Q: The target is a bacterial protein of the cytidine and deoxycytidylate deaminase family.

Target sequence: MSSPNHESSMRHAIEVAKANPRHPFGAVIVSSASEVIVAEGVNRSSKNPTLHAEIDVINNYAASGGTDWHRLTLYTTAEPCPMCMSAILWSGVKSIVYGTSIPTLVRLGWDQIDIRATEVAAKSHQTSCEVIPGVLVSECDALFRKTADAGVGTSIESSRTRSQ

Starting minibinder: SDDDATDEENKAMIEKLMPELEELMRQVGADPKNKDRLEERKRKLPAKTFKKELRFMIKALEINKRLNLPNAPNALGKMIDEAEERDRERQ

The two are predicted to dock like this:
Amino acid sequence: MSSPNHESSMRHAIEVAKANPRHPFGAVIVSSASEVIVAEGVNRSSKNPTLHAEIDVINNYAASGGTDWHRLTLYTTAEPCPMCMSAILWSGVKSIVYGTSIPTLVRLGWDQIDIRATEVAAKSHQTSCEVIPGVLVSECDALFRKTADAGVGTSIESSRTRSQ
Amino acid sequence: SDDDATDEENKAMIEKLMPELEELMRQVGADPKNKDRLEERKRKLPAKTFKKELRFMIKALEINKRLNLPNAPNALGKMIDEAEERDRERQ
């Protein structure tokens, strides 16, 4: 399989993310063989604090009646947190591709659980999922810098610091 | 509930969804011969199954149209190809 469509598909995840610029976490699911985009998702944490873009896109694909999870690639603008990476593993998608890394998100001021997607994937005993990092990193990083510069973002540091 | 729909309700929904899909096909420039392929699937499949396939294809086409994807004209044909492949794998 050629890899050039990872950039094309990541651009679509970036476009989806721009619809929610305050939380620019965007994801698409692509049928790996046909390269058709079959679902999209965004951060919806205002409705449900666990509805990250990866959870949203998985839910939307399932609700659409999608099958053949093992033939799918999930593209996401940011490295999945441990919750999302676990959900991805349970979903059985063939691969995930991400842009901005967790260390970069932390540096930019975004709250994260500091466990890398590959660490979570390595603990799966029965399911494998290819983790492809760093696709369109500059474009994805720019999403998270613009939100941080505008003073918009989710940070538990100030809350935890003050409430503790 | 959609899962509780009768065969008559599934068939009625199919009659509503087919024109919707045909309009999306026109909007994205899909091959009109895909309609013949869908009619064959309609005859072959239980109504509940075909209704679910139609809804999936409509949702996927809407995404590909909205994103203005260069591959949007081919998306429906590729989804039908995949559905036919799944059928062969179950045999």

A: Every structure and outcome here is a computed prediction, not a laboratory measurement.

Q: What do R66G, K78E and E85K do to the binder?

A: Predicted affinity decreases, so the starting design remains the incumbent. In helix 3, glycine gives up R66's salt bridge to target E40. In helix 4, E78 still touches target S34 but loses lysine's hydrogen bond to its backbone and the contact with target V36. K85 puts a positive charge near target R71. Any of these could contribute.

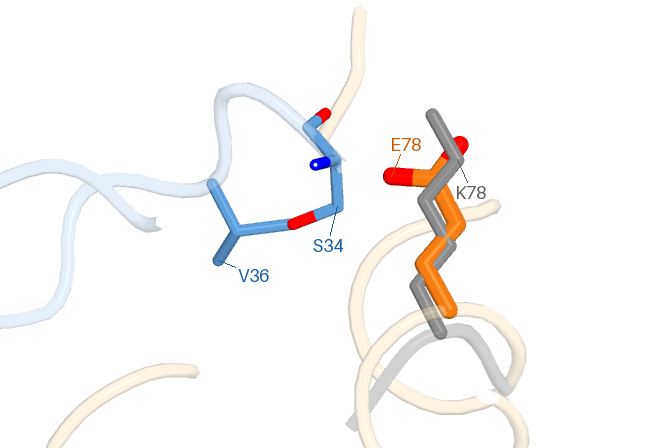
K78E beside target S34 and V36, with the old side chain gray, the new one orange and target residues blue. Dashes in these pictures mark polar contacts in a single prediction; the text follows the consensus of the predictions, so the two can differ.

Q: What about D7E, in helix 1?

A: It is predicted to be neutral and is not kept. The side chain lengthens but retains its charge, and neither version makes lasting contact with the target.

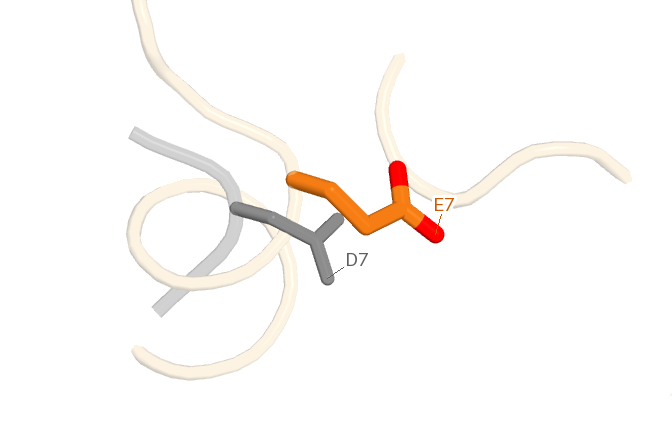
D7E, with no target residue near enough to draw.

Q: And K52L, in helix 3?

A: Predicted affinity holds steady, as does the incumbent. Lysine only grazes target S64 and leucine has no stable partner, so there seems little to lose.

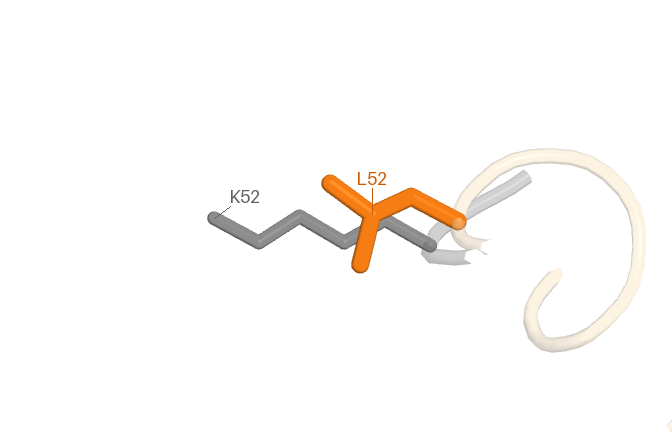
K52L, with no target residue within drawing range.

Q: How does I63Y, also in helix 3, fare?

A: This mutation is predicted to be deleterious and is dropped. Isoleucine lies against target I37, A39 and E40. Tyrosine trades I37 for V38, while binder K59 loses touch with target S64. The larger ring may fit this surface less well than a compact, branched side chain.

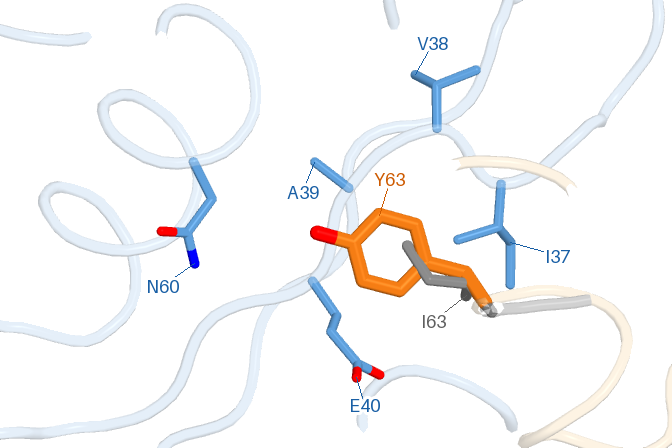
I63Y with target I37, V38, A39, E40 and N60.

Q: What happens with N71T, A75L and K78L in helix 4?

A: Predicted affinity decreases sharply, and the incumbent stands. Beforehand, binder N71 brushes target S34, A75 rests on target V36, and K78 touches both. Leucine might crowd position 75 and cannot form K78's hydrogen bond, but the candidate has no reliably modelled placement, so the cause stays uncertain.

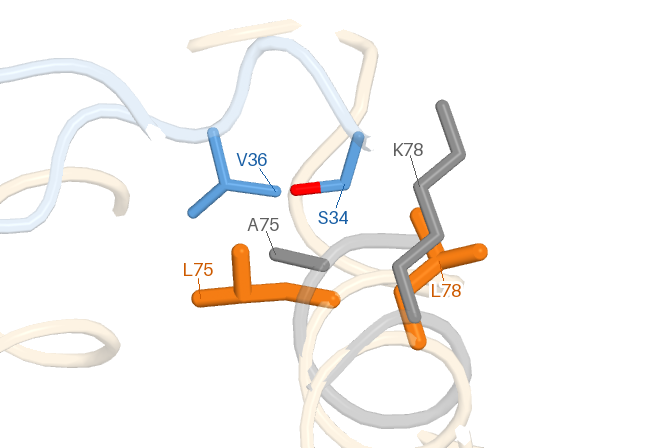
K78L and A75L near target S34 and V36.

Q: What does N64I do in helix 3?

A: It is predicted to be strongly deleterious and is set aside. Asparagine hydrogen-bonds to the backbone of target I37, whereas isoleucine's nonpolar side chain can only lean on target V36. Binder A75 also loses V36, and K78 loses its bond to target S34. This suggests that asparagine helps position the binder along this loop.

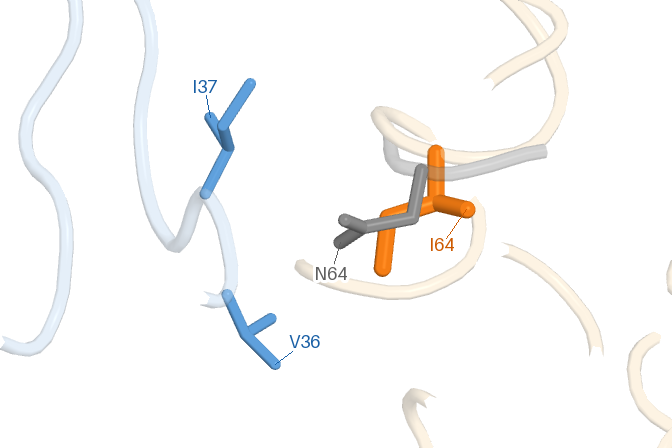
N64I next to target V36 and I37.

Q: How about K52L, I63T and L69I together?

A: Predicted affinity decreases, leaving the incumbent in place. The smaller, more polar T63 keeps target I37 but loses A39 and E40. In helix 4, I69 retains leucine's contacts with target H12 and I37, and position 52 still skims target S64. Binder L67 gains target V16, but A60 loses target V38 and K78 its hydrogen bond. With K52L predicted neutral alone, I63T is a plausible but unisolated cause.

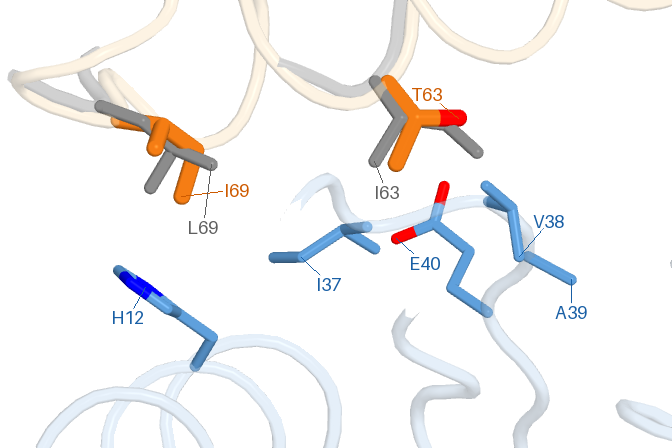
I63T and L69I with target H12 and I37 through E40.

Q: What comes of R86S, in helix 4?

A: The prediction is neutral, and serine is not adopted. It replaces arginine's packing and salt bridge with target D68 by a hydrogen bond. Binder F56 gains a backbone hydrogen bond with target S64, while K78 loses its bond to target S34. The salt bridge appears replaceable.

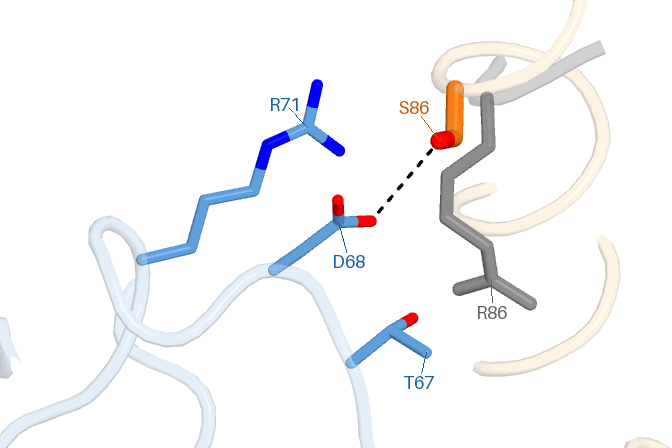
R86S near target T67, D68 and R71.

Q: And E82Q, in the same helix?

A: Predicted affinity is essentially unchanged, so the incumbent stays. Glutamate hydrogen-bonds to target S31 and S34. Uncharged glutamine keeps S31, bonds to target D68 instead of S34 and touches target A33, while K78's hydrogen bond disappears. Either polar side chain seems to find partners here.

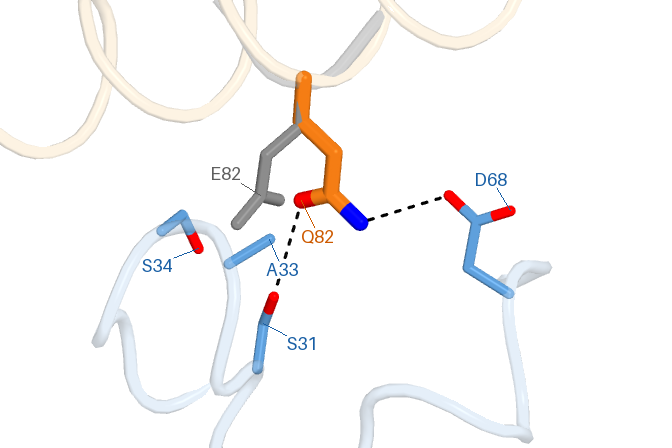
E82Q among target S31, A33, S34 and D68.

Q: What do K11E, I14V and R86I do?

A: Together they are predicted to be beneficial, and this candidate becomes the incumbent. Positions 11 and 14, in helix 1, stay clear of the target. I86 gives up the salt bridge but sits against target D68 and R71. Binder R90 now pairs with D68 and E82 with R71, although E82 and K78 lose their hydrogen bonds to target S34. Removing a positive charge near R71 may help, but R86S does that without a gain, and no single mutation can take the credit.

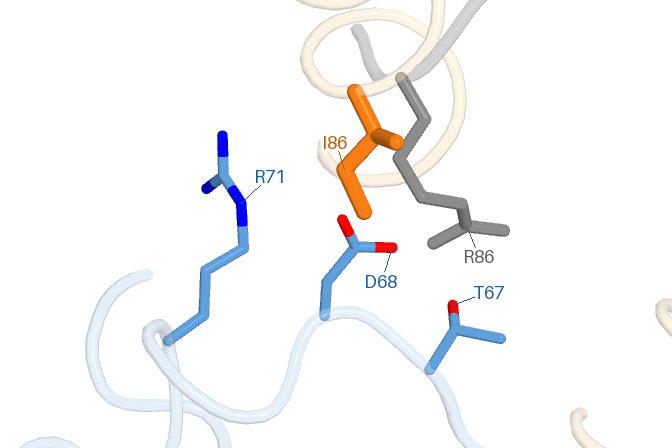
R86I beside target T67, D68 and R71.

Q: What about I63H, N64Y and M79I?

A: Predicted affinity decreases steeply, and none is kept. They replace I63's nonpolar contact, N64's hydrogen-bonding amide and, in helix 4, the flexible methionine lying on target V36. No dependable bound arrangement emerges, so the new contacts are unknown, though the result agrees with the earlier sensitivity at 63 and 64.

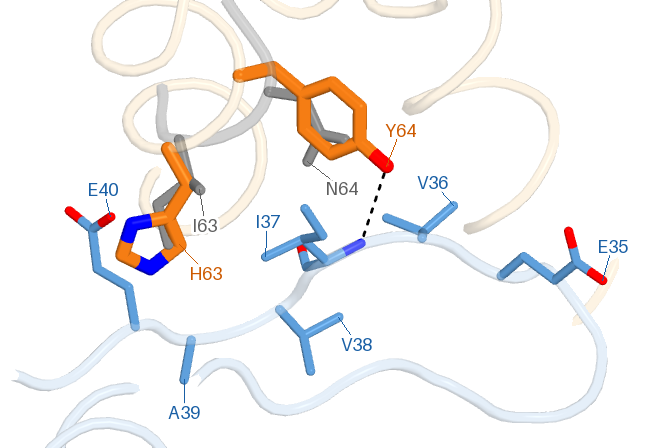
I63H and N64Y along target E35 through E40.

Q: How does L69P, at the start of helix 4, fare?

A: Predicted affinity increases, making this the incumbent. Leucine touches target H12 and I37, and proline keeps only H12. However, binder L67 gains target E15, V16 and I37. Proline restricts the backbone and is often tolerated where a helix begins, so it may help seat that neighboring leucine.

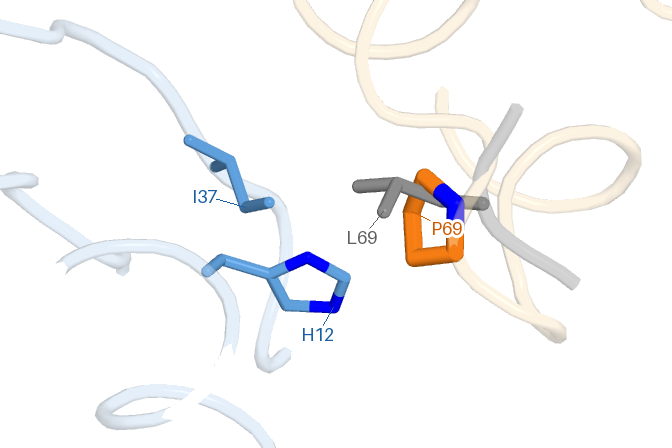
L69P with target H12 and I37.

Q: And P70E, next door?

A: The mutation is predicted to be beneficial and joins the incumbent. Neither side chain has a lasting target contact. Nearby, binder N64 settles against target I37, L67's backbone hydrogen-bonds to target H12, and N68 touches H12. P69 loses H12, while K59 and A60 lose target S64 and V38, respectively. The effect looks indirect, perhaps because removing this proline lets the turn adjust.

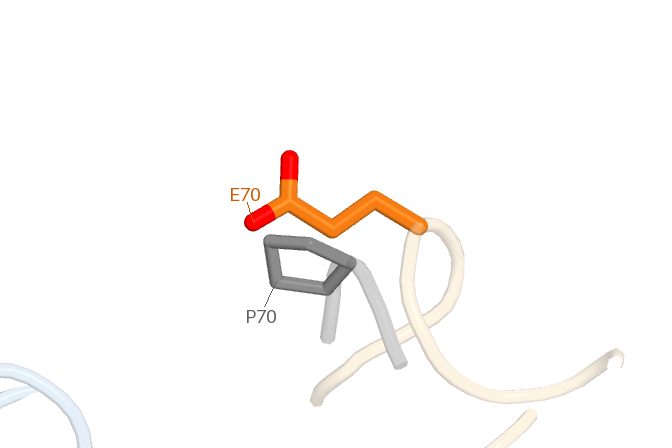
P70E, with no target residue close enough to show.

Q: What does R90E do, at the end of helix 4?

A: It is predicted to be neutral, and arginine stays. The salt bridge to target D68 vanishes, and glutamate finds no steady partner. An ion pair near the chain's end may be too exposed to contribute much.

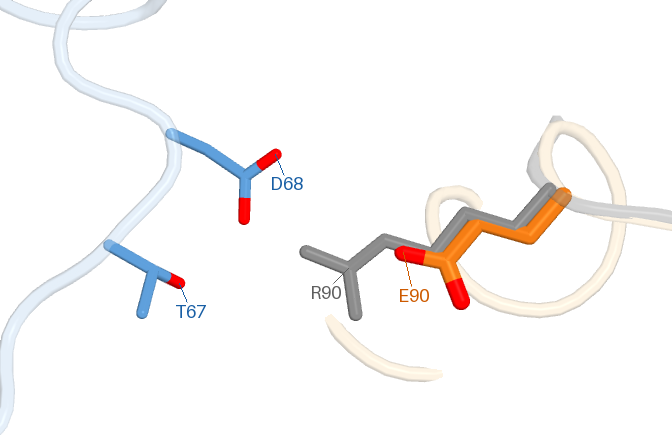
R90E near target T67 and D68.

Q: What about F56D, K78F and I86V?

A: Predicted affinity decreases, and the incumbent holds. In helix 3, F56's ring nestles among target V38, Y61, S64 and G66, whereas the small, charged aspartate only skims S64 and G65. F78 and V86 keep their predecessors' partners. New hydrogen bonds from binder K59, N68 and N71, to target N60, H12 and S34 respectively, do not make up the difference. Losing the ring is the likeliest cause, though it is not tested alone.

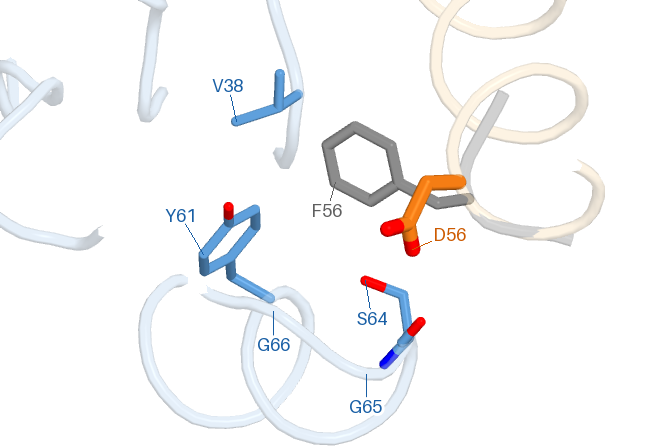
F56D with target V38, Y61, S64, G65 and G66.

Q: What happens with I63E, N64Y and E82Y?

A: The combination is predicted to be strongly deleterious and is discarded. It puts a charge where I63 meets target I37 and A39. It also removes N64's amide and the carboxylate with which E82 engages target S31 and R71. The binder cannot be placed with confidence, so these effects cannot be separated.

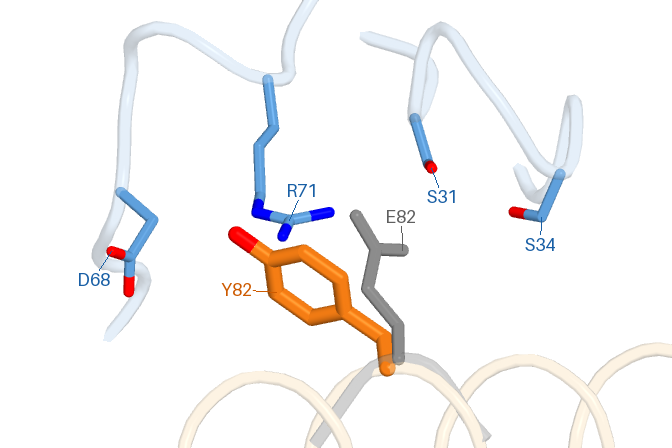
E82Y laid onto the earlier design's pose, with target S31, S34, D68 and R71.

Q: Which design is best overall?

A: The one carrying K11E, I14V, L69P, P70E and R86I. Its predicted affinity is far above the start's, and its interface is modelled with confidence.

Final sequence: SDDDATDEENEAMVEKLMPELEELMRQVGADPKNKDRLEERKRKLPAKTFKKELRFMIKALEINKRLNPENAPNALGKMIDEAEEIDRERQ

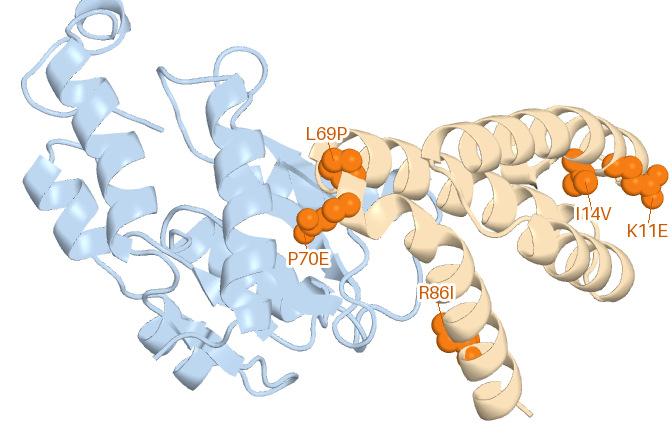
The final complex, with the target pale blue, the binder pale orange and side chains that differ from the start as orange spheres.

Q: What does this target want from a binder?

A: The predictions favor nonpolar cover around target V36 to A39, together with a hydrogen bond to that stretch's backbone. The clearest preferences are binder N64, whose amide reaches target I37, and a branched hydrophobic residue like I63. An aromatic F56 against target V38 and Y61 also appears useful, while binder A75, K78 and M79 cover target V36.

They also favor P69 followed by E70, which accompanies closer engagement of binder L67 with target H12, E15, V16 and I37. Acidic binder residues at 82, 85 and 89 pair with target R71 beside the nonpolar I86, and binder R66 pairs with target E40. Salt bridges to target D68 seem optional.

The predictions disfavor isoleucine at 64 and tyrosine at 63. Less certainly, since these changes come only in groups, they argue against polar residues at 63, aspartate at 56, tyrosine at 64, extra bulk at 75 and a positive charge facing target R71.